Designing a nanobody against a bacterial haloacid dehalogenase

How does a binder fit a surface where acidic side chains, small nonpolar patches and exposed backbone lie side by side? This largely helical site on a bacterial haloacid dehalogenase poses that problem, because covering a polar group costs energy unless it finds a new partner.

Target sequence: MISKSVQFKNMGKKYKGLMVDLDDTLIKSQKMYDLATQHTALYVSKEYGIDSDDFFNVVNEKYKIISRTFPSTHTRHSRILVYRLALASLNIKYELSLLPKLEDMYWDYFLSHVQLYDGVIETFSILKKRGVKIAVVSDGDLSTRIRKVEAIGLIPYVDEVVASEEVIFEKPFSAIFTLALSRLGIEAHEAIMLGNNFKNDIRGAQLLGIRSGIFNPPFDANLIGQDMQSIIVPDFVINSYQDLLCEFGIKEKLLDKCP

Starting nanobody: QGQLVESGGGLVQPGGSLRLSCADAGDLIGGYAMAWYRQAPGKERELVARIYNGGGINYADFVKGRFTISRDNAKSTLYLQMNSLKPEDTAMYYCAREYYRYRGGTTVDYWGQGTRVTVSA

In silico complex, binder last:
């Protein structure tokens, strides 16, 4: 007798791993970038007599410059490089030790106040009990990525943290995804990627045959991501972490919510 | 400046239960990671349970499902429900507000005064 379910509906496919973006997928980062910058601007204003709004604006301007100077590499996220340019452009005379101090102050504030999205811990606990391996796959330097995971209490639930620093080029380049698969010991068809960025997370993972979902997409008429040459269509959409359990075929007391 | 004040400690028999409370008149609890620590006589202070700003929870290994940390942000109150108490749980229990240092990790920036728990036959 021919197996009817495997060939017709791809039912019973078991995913062994979750690959998940960090910022604005697991943690609410958007507002924290500005708040942490403002925290450092208040310090510089007090110590050097510069208007705090002026310093804030210059820092954000120099962030764009650093980001464009180091395209597709983790260095584009460097806060210490941003503060170096900002202080120089304002002709502030400072001791070199101010640069790492501002970077530490920025991250102290960010990491102390950043919040985890609702349902992440509960969902990851269930996934882990079912033997699903979890990797955070995030652009930036490894040290800061791990510290973000630690600061929000995810260390016991996460099996791997894979940073773009380890592979040179950021998402959507394939190397970070293949490194994550290798560390989890799984193949692309056994993994699910969850992220909030259509090009970087969804397209990047789909090009390797990884099933990919978008978390909490912006409300607008264009829910489908766009590249200049193609439309990017996620394999699924979730607006709450409970919905992710359905993608792993896990049935809980919330069974009625699975499509 | 607010103050963290613990209550609910006392003497219980092995197998008994207690519920510790930590109240904050100065709104210290909202928006921060909060934790319970304990210090037995002659020992260093150790983490019991932590509740993160986003609601995540970690327990020390020795808890083994016997304790439950929770908080009520509307009342600015942190709780520790302690069940199946053992003599080795005898300690001073402290409420703590935590801050994350980029170079040093999680640190306590406010300690409560402590409430005593004694588990004895």
């Amino acid at each position: 007798m021919i197996s009817k379910s495997v060939q017709f509906k791809n039912m019973g496919k078991k995913y062994k791993g979750l690959m998940v973006d960090l910022d604005d997928t697991l943690i609410k980062s958007q507002k924290m970038y500005d708040l942490a910058t403002q925290h450092t601007a208040l310090y510089v204003s007090k110590e050097y007599g510069i208007d705090s709004d002026d310093f804030f604006n210059v820092v954000n301007e120099k962030y764009k410059i650093i980001s464009r100077t180091f395209p597709s590499t983790h260095t584009r996220h460097s806060r210490i490089l941003v503060y170096r340019l900002a202080l120089a452009s304002l002709n502030i005379k400072y001791e070199l030790s101010l640069l790492p101090k501002l970077e530490d102050m920025y991250w102290d504030y960010f990491l102390s106040h950043v919040q985890l999205y609702d349902g992440v811990i509960e969902t990851f606990s269930i996934l882990k009990k079912r033997g699903v391996k979890i990797a955070v796959v995030s652009d930036g330097d490894l040290s800061t990525r791990i510290r973000k995971v630690e600061a929000i209490g995810l260390i016991p639930y996460v099996d791997e943290v894979v940073a773009s620093e380890e592979v040179i080029f950021e998402k959507p380049f394939s190397a970070i995804f293949t490194l994550a698969l290798s560390r989890l010991g799984i193949e692309a068809h056994e993994a699910i990627m969850l992220g909030n960025n259509f090009k970087n997370d969804i397209r990047g993972a789909q090009l390797l045959g990884i099933r990919s979902g978008i978390f909490n997409p912006p409300f607008d008429a264009n829910l489908i991501g766009q590249d200049m040459q193609s439309i990017i269509v996620p394999d699924f959409v979730i607006n709450s972490y409970q919905d992710l359990l359905c993608e792993f075929g896990i049935k809980e007391k919330l069974l009625d919510k699975c499509p | 400046q607010g103050q963290l004040v613990e209550s609910g400690g006392g003497l219980v028999q092995p197998g008994g239960s207690l519920r510790l409370s930590c109240a904050d008149a100065g709104d210290l609890i909202g928006g921060y990671a909060m934790a319970w620590y304990r210090q037995a006589p002659g020992k260093e202070r150790e983490l019991v349970a932590r509740i993160y700003n986003g609601g995540g929870i970690n327990y020390a290994d020795f808890v083994k499902g016997r304790f439950t940390i929770s908080r009520d942000n509307a009342k600015s109150t942190l709780y520790l429900q302690m069940n199946s108490l053992k003599p080795e749980d005898t300690a001073m229990y402290y409420c703590a507000r935590e801050y994350y240092r980029y170079r040093g990790g999680t640190t306590v920036d406010y300690w409560g005064q402590g409430t005593r728990v004694t588990v004895s036959a």

Every structure here is predicted, and every verdict on binding is computed from those models rather than measured. Numbering runs sequentially along each chain, without an antibody scheme. All substitutions are in the nanobody, and each variant is compared with the template, the best design so far.

1. Problem: What does A33->I in CDR1 do? Solution: Predicted binding is essentially unchanged. Alanine has no steady target contact, and the longer isoleucine only grazes target A151. Binder N53 gains a hydrogen bond to the backbone of target S112, without evident benefit. The starting design remains the template.

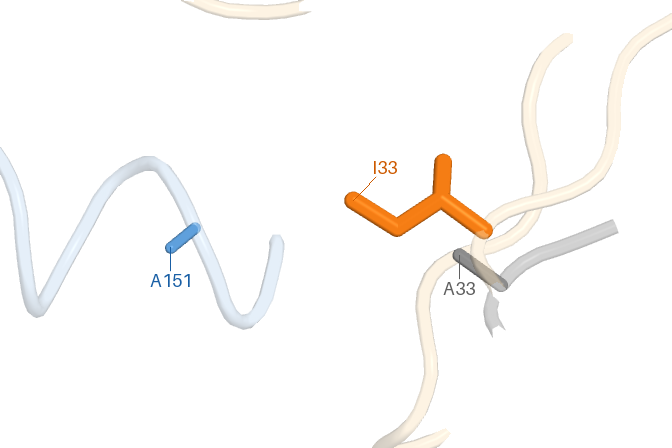
A33->I is shown near target A151, with the old side chain gray, the new one orange and the target residue blue. Here and below, any dashes link polar atoms that lie close in one sampled model; the description keeps to bonds found in a majority of the models.

2. Problem: How does T106->F in CDR3 fare? Solution: It gives a better predicted binder. Threonine makes no lasting contact, whereas phenylalanine rests against target A151, plausibly covering a nonpolar spot beyond the shorter residue's reach. F106 enters the template.

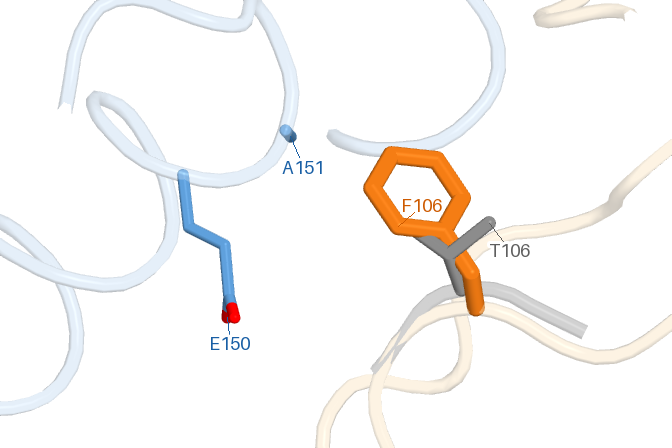
T106->F is shown with target E150 and A151.

3. Problem: What follows from Y52->L in CDR2 with Y99->H in CDR3? Solution: Predicted affinity is lower. Binder Y52 spans target A151, I152 and G153, but leucine keeps only I152. Binder Y99 lies against target D108 and S112, while histidine just brushes S112. Either loss of coverage could matter, and neither substitution is kept.

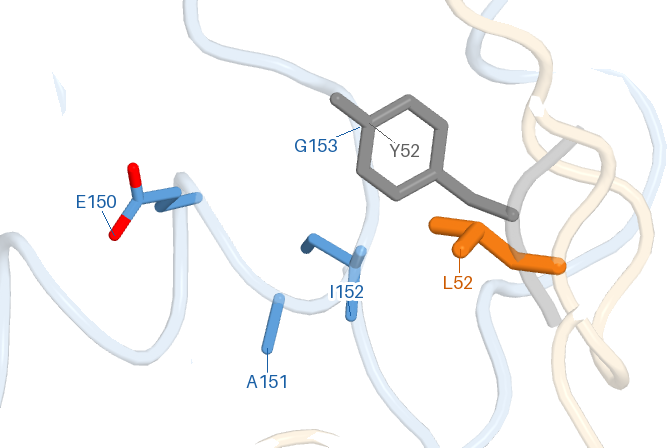
Y52->L is shown with target E150, A151, I152 and G153.

4. Problem: What about G56->I in CDR2 with Y100->V and F106->M in CDR3? Solution: The modelled interaction gets far weaker. Isoleucine reaches target I121, but valine loses the tyrosine's packing against target R147 and E150 and the hydrogen bonds to E150 and S112. Methionine gives up the ring's contact with target A151. The aromatic losses are plausible causes, though none is isolated. The template stands.

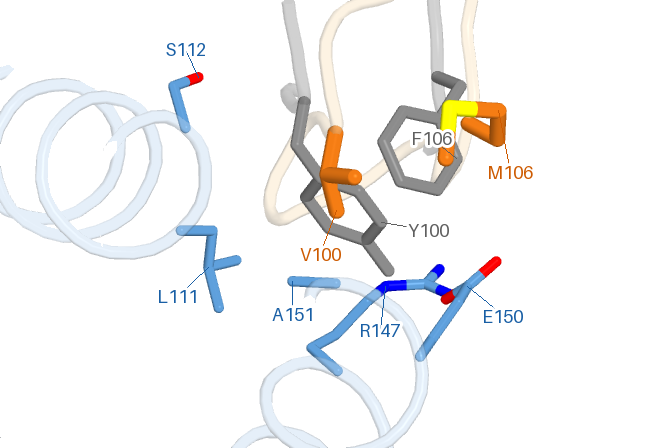
Y100->V and F106->M appear with target L111, S112, R147, E150 and A151.

5. Problem: How do Y52->A and N53->G in CDR2 combine with E98->R in CDR3? Solution: They are expected to reduce affinity greatly, and are dropped. Alanine retains only target I152 from the tyrosine's patch, and glycine loses the hydrogen bond to the backbone of target H113. Binder position 98 has no steady target contact with either charge.

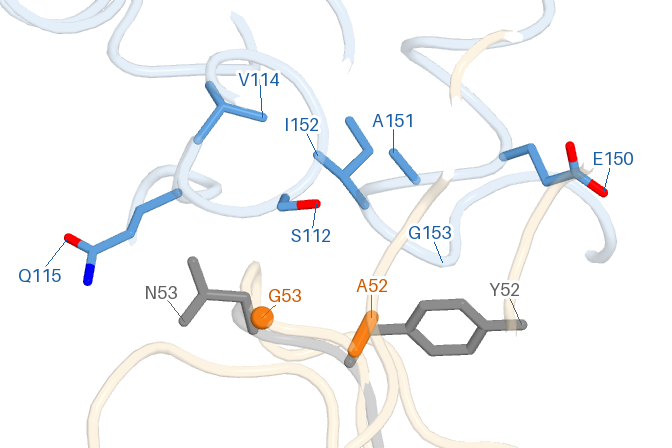
Y52->A and N53->G appear with target residues including Q115, A151, I152 and G153.

6. Problem: What happens with N53->Y and G56->L? Solution: This is a much poorer predicted binder. Tyrosine trades the bond to target H113's backbone for hydrogen bonding and packing with Q115. Leucine meets target I121, G153 and Y157, while binder Y52 loses target A151. The added bulk may displace CDR2 even as it creates contacts. The template stays.

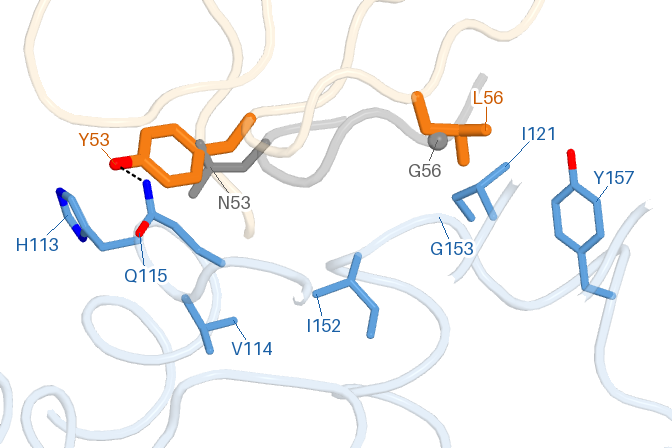
N53->Y and G56->L appear with target residues including H113, Q115, I121 and Y157.

7. Problem: What does A33->I do alongside I57->T in CDR2? Solution: Predicted binding is improved, and both are carried forward. Binder I33 lightly touches target S112 and A151, while position 57 has no steady contact before or after. Binder N53 switches its hydrogen bond from target H113's backbone to S112's and settles against Q115, and binder F106 adds target E150. The benefit may be indirect, and since A33->I alone is neutral in the starting design, its source is uncertain.

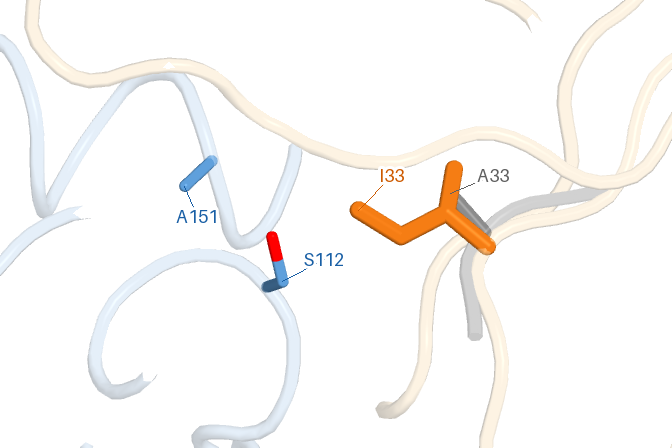
A33->I is shown with target S112 and A151.

8. Problem: How does the design respond to Y99->P and F106->D? Solution: Predicted affinity is far lower, so neither is kept. Proline loses the tyrosine's packing and may distort CDR3, where binder R101 loses its salt bridge to target D108. Aspartate abandons target E150 and A151, as might be expected of an acid placed near another acid and a methyl group.

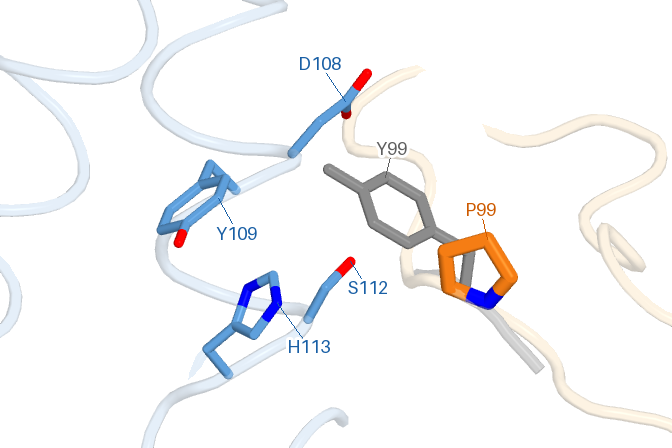
Y99->P is shown with target D108, Y109, S112 and H113.

9. Problem: What comes of Y32->R in CDR1 with G56->A and N58->D in CDR2? Solution: The modelled interaction gets stronger. Arginine lies against target H113, which tyrosine only skims, and alanine's methyl group fits against target I121 and G153. Binder position 58 still lacks a steady contact, while N53 adds a bond to target V114's backbone. All three substitutions enter the template, with no way to divide the credit.

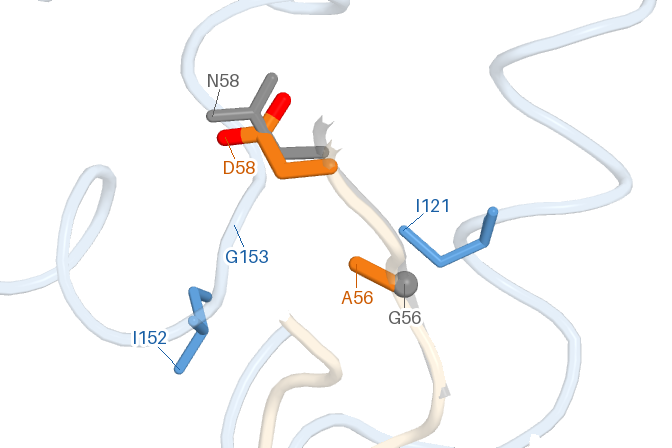
G56->A and N58->D appear with target I121, I152 and G153.

10. Problem: What does N53->G do alone? Solution: Predicted binding is about the same. Glycine gives up the hydrogen bonds to the backbone of target S112 and V114 and scarcely reaches Q115. A new bond from binder G31's backbone to target Q115 may compensate. The template keeps N53.

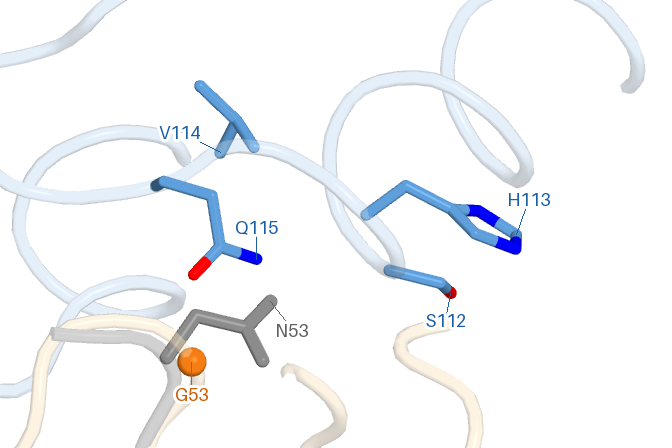
N53->G is shown with target S112, H113, V114 and Q115.

11. Problem: What is the effect of Y100->D? Solution: Predicted binding is sharply reduced. Aspartate forms a salt bridge with target R147 but loses the ring's packing against R147, E150 and A151. It also puts negative charge beside target E150, formerly a hydrogen bond partner. The salt bridge apparently cannot repay these costs, and Y100 stays.

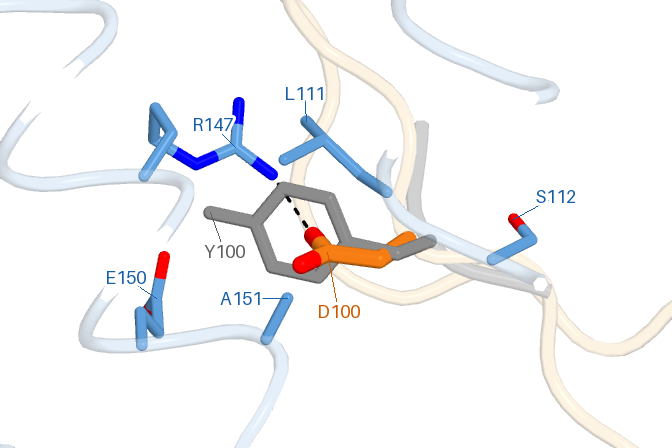
Y100->D is shown with target L111, S112, R147, E150 and A151.

12. Problem: How do N53->A and A56->L fare together? Solution: They make a far poorer predicted binder and are discarded. Alanine loses the bonds to target S112 and V114, though its backbone bonds to Q115. Leucine touches target I121 and G153, just as binder A56 does. Since glycine is tolerated at 53, crowding at 56 is a reasonable suspicion, but the contacts do not establish it.

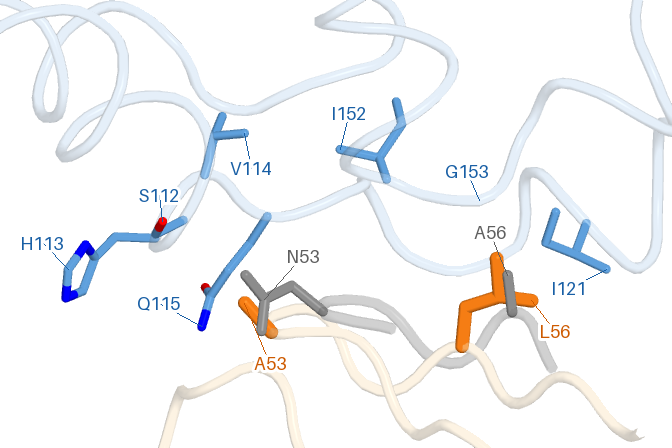
N53->A and A56->L appear with target residues including S112, V114, Q115, I121 and G153.

13. Problem: What results from Y52->N, Y99->V and Y100->R? Solution: Predicted affinity is much lower, and the template stands. The variant cannot be placed reliably, so its contacts are unknown. Removing rings that cover target D108, L111, S112, R147 and E150 through G153 probably strips away too much packing.

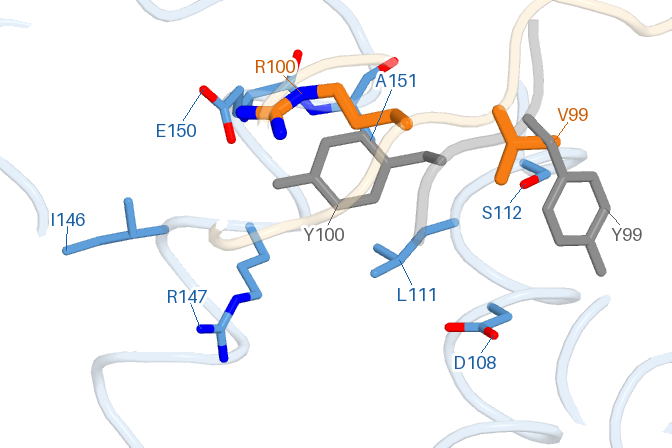
Y100->R and Y99->V are laid onto the template's pose, near target residues including D108, S112, R147 and E150.

14. Problem: What does N53->D do? Solution: It is expected to reduce affinity severely, and is rejected. No dependable pose emerges, so the explanation rests on chemistry. Asparagine can donate hydrogen bonds to the backbone carbonyls of target S112 and V114, whereas aspartate would face them with a negative charge. The tolerated glycine brings no such conflict.

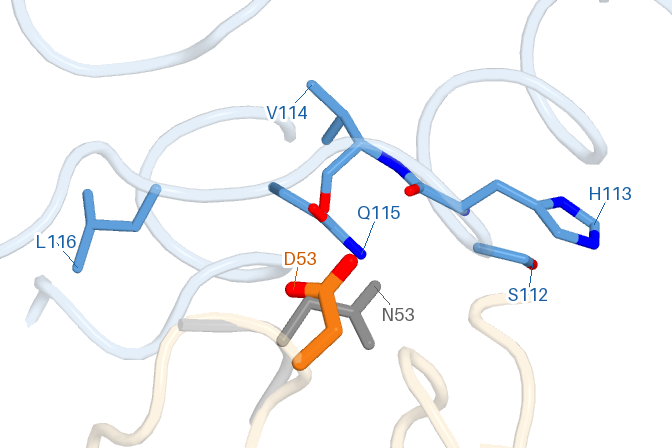
N53->D is laid onto the template's pose, beside target S112 through L116.

15. Problem: What happens with I33->V plus R101->G and Y102->W in CDR3? Solution: The modelled interaction gets weaker. Glycine removes the salt bridge to target D108. Tryptophan gains packing with target E103 and D104 but loses the tyrosine's packing and hydrogen bond with T144. Valine, like isoleucine, makes only glancing contact. The lost polar pairings may outweigh the larger ring's reach, and the template is retained.

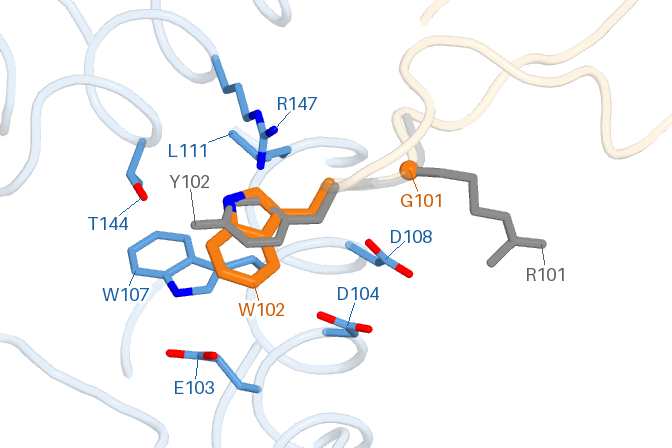
Y102->W and R101->G appear with target residues including E103, D104, D108 and T144.

The best design is variant 9, a far better predicted binder than the start, with a confidently modelled interface. It carries Y32->R, A33->I, G56->A, I57->T, N58->D and T106->F.

Final nanobody: QGQLVESGGGLVQPGGSLRLSCADAGDLIGGRIMAWYRQAPGKERELVARIYNGGATDYADFVKGRFTISRDNAKSTLYLQMNSLKPEDTAMYYCAREYYRYRGGFTVDYWGQGTRVTVSA

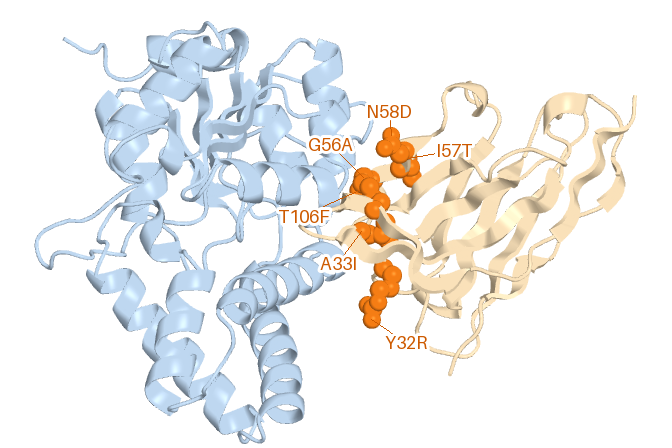
The final complex shows the target in pale blue and the binder in pale orange, with side chains that differ from the start as orange spheres.

For this target, the predictions favor an aromatic interface: binder Y52, Y100 and F106 around target A151, binder Y99 against target D108 and S112, and binder Y102 against target W107, L111, T144 and R147. Tyrosine suits positions 100 and 102 by combining packing with hydrogen bonding. Positive binder residues R101 and R103 pair with target D108 and D104, although neither is tested alone.

In CDR2, the models favor asparagine or glycine at 53 and a small residue such as alanine at 56. They disfavor aspartate at 53 or 100 and the removal of interface rings from 52, 99, 100 or 106. Bulky residues at 56 also look best avoided, though that evidence comes only from combined substitutions.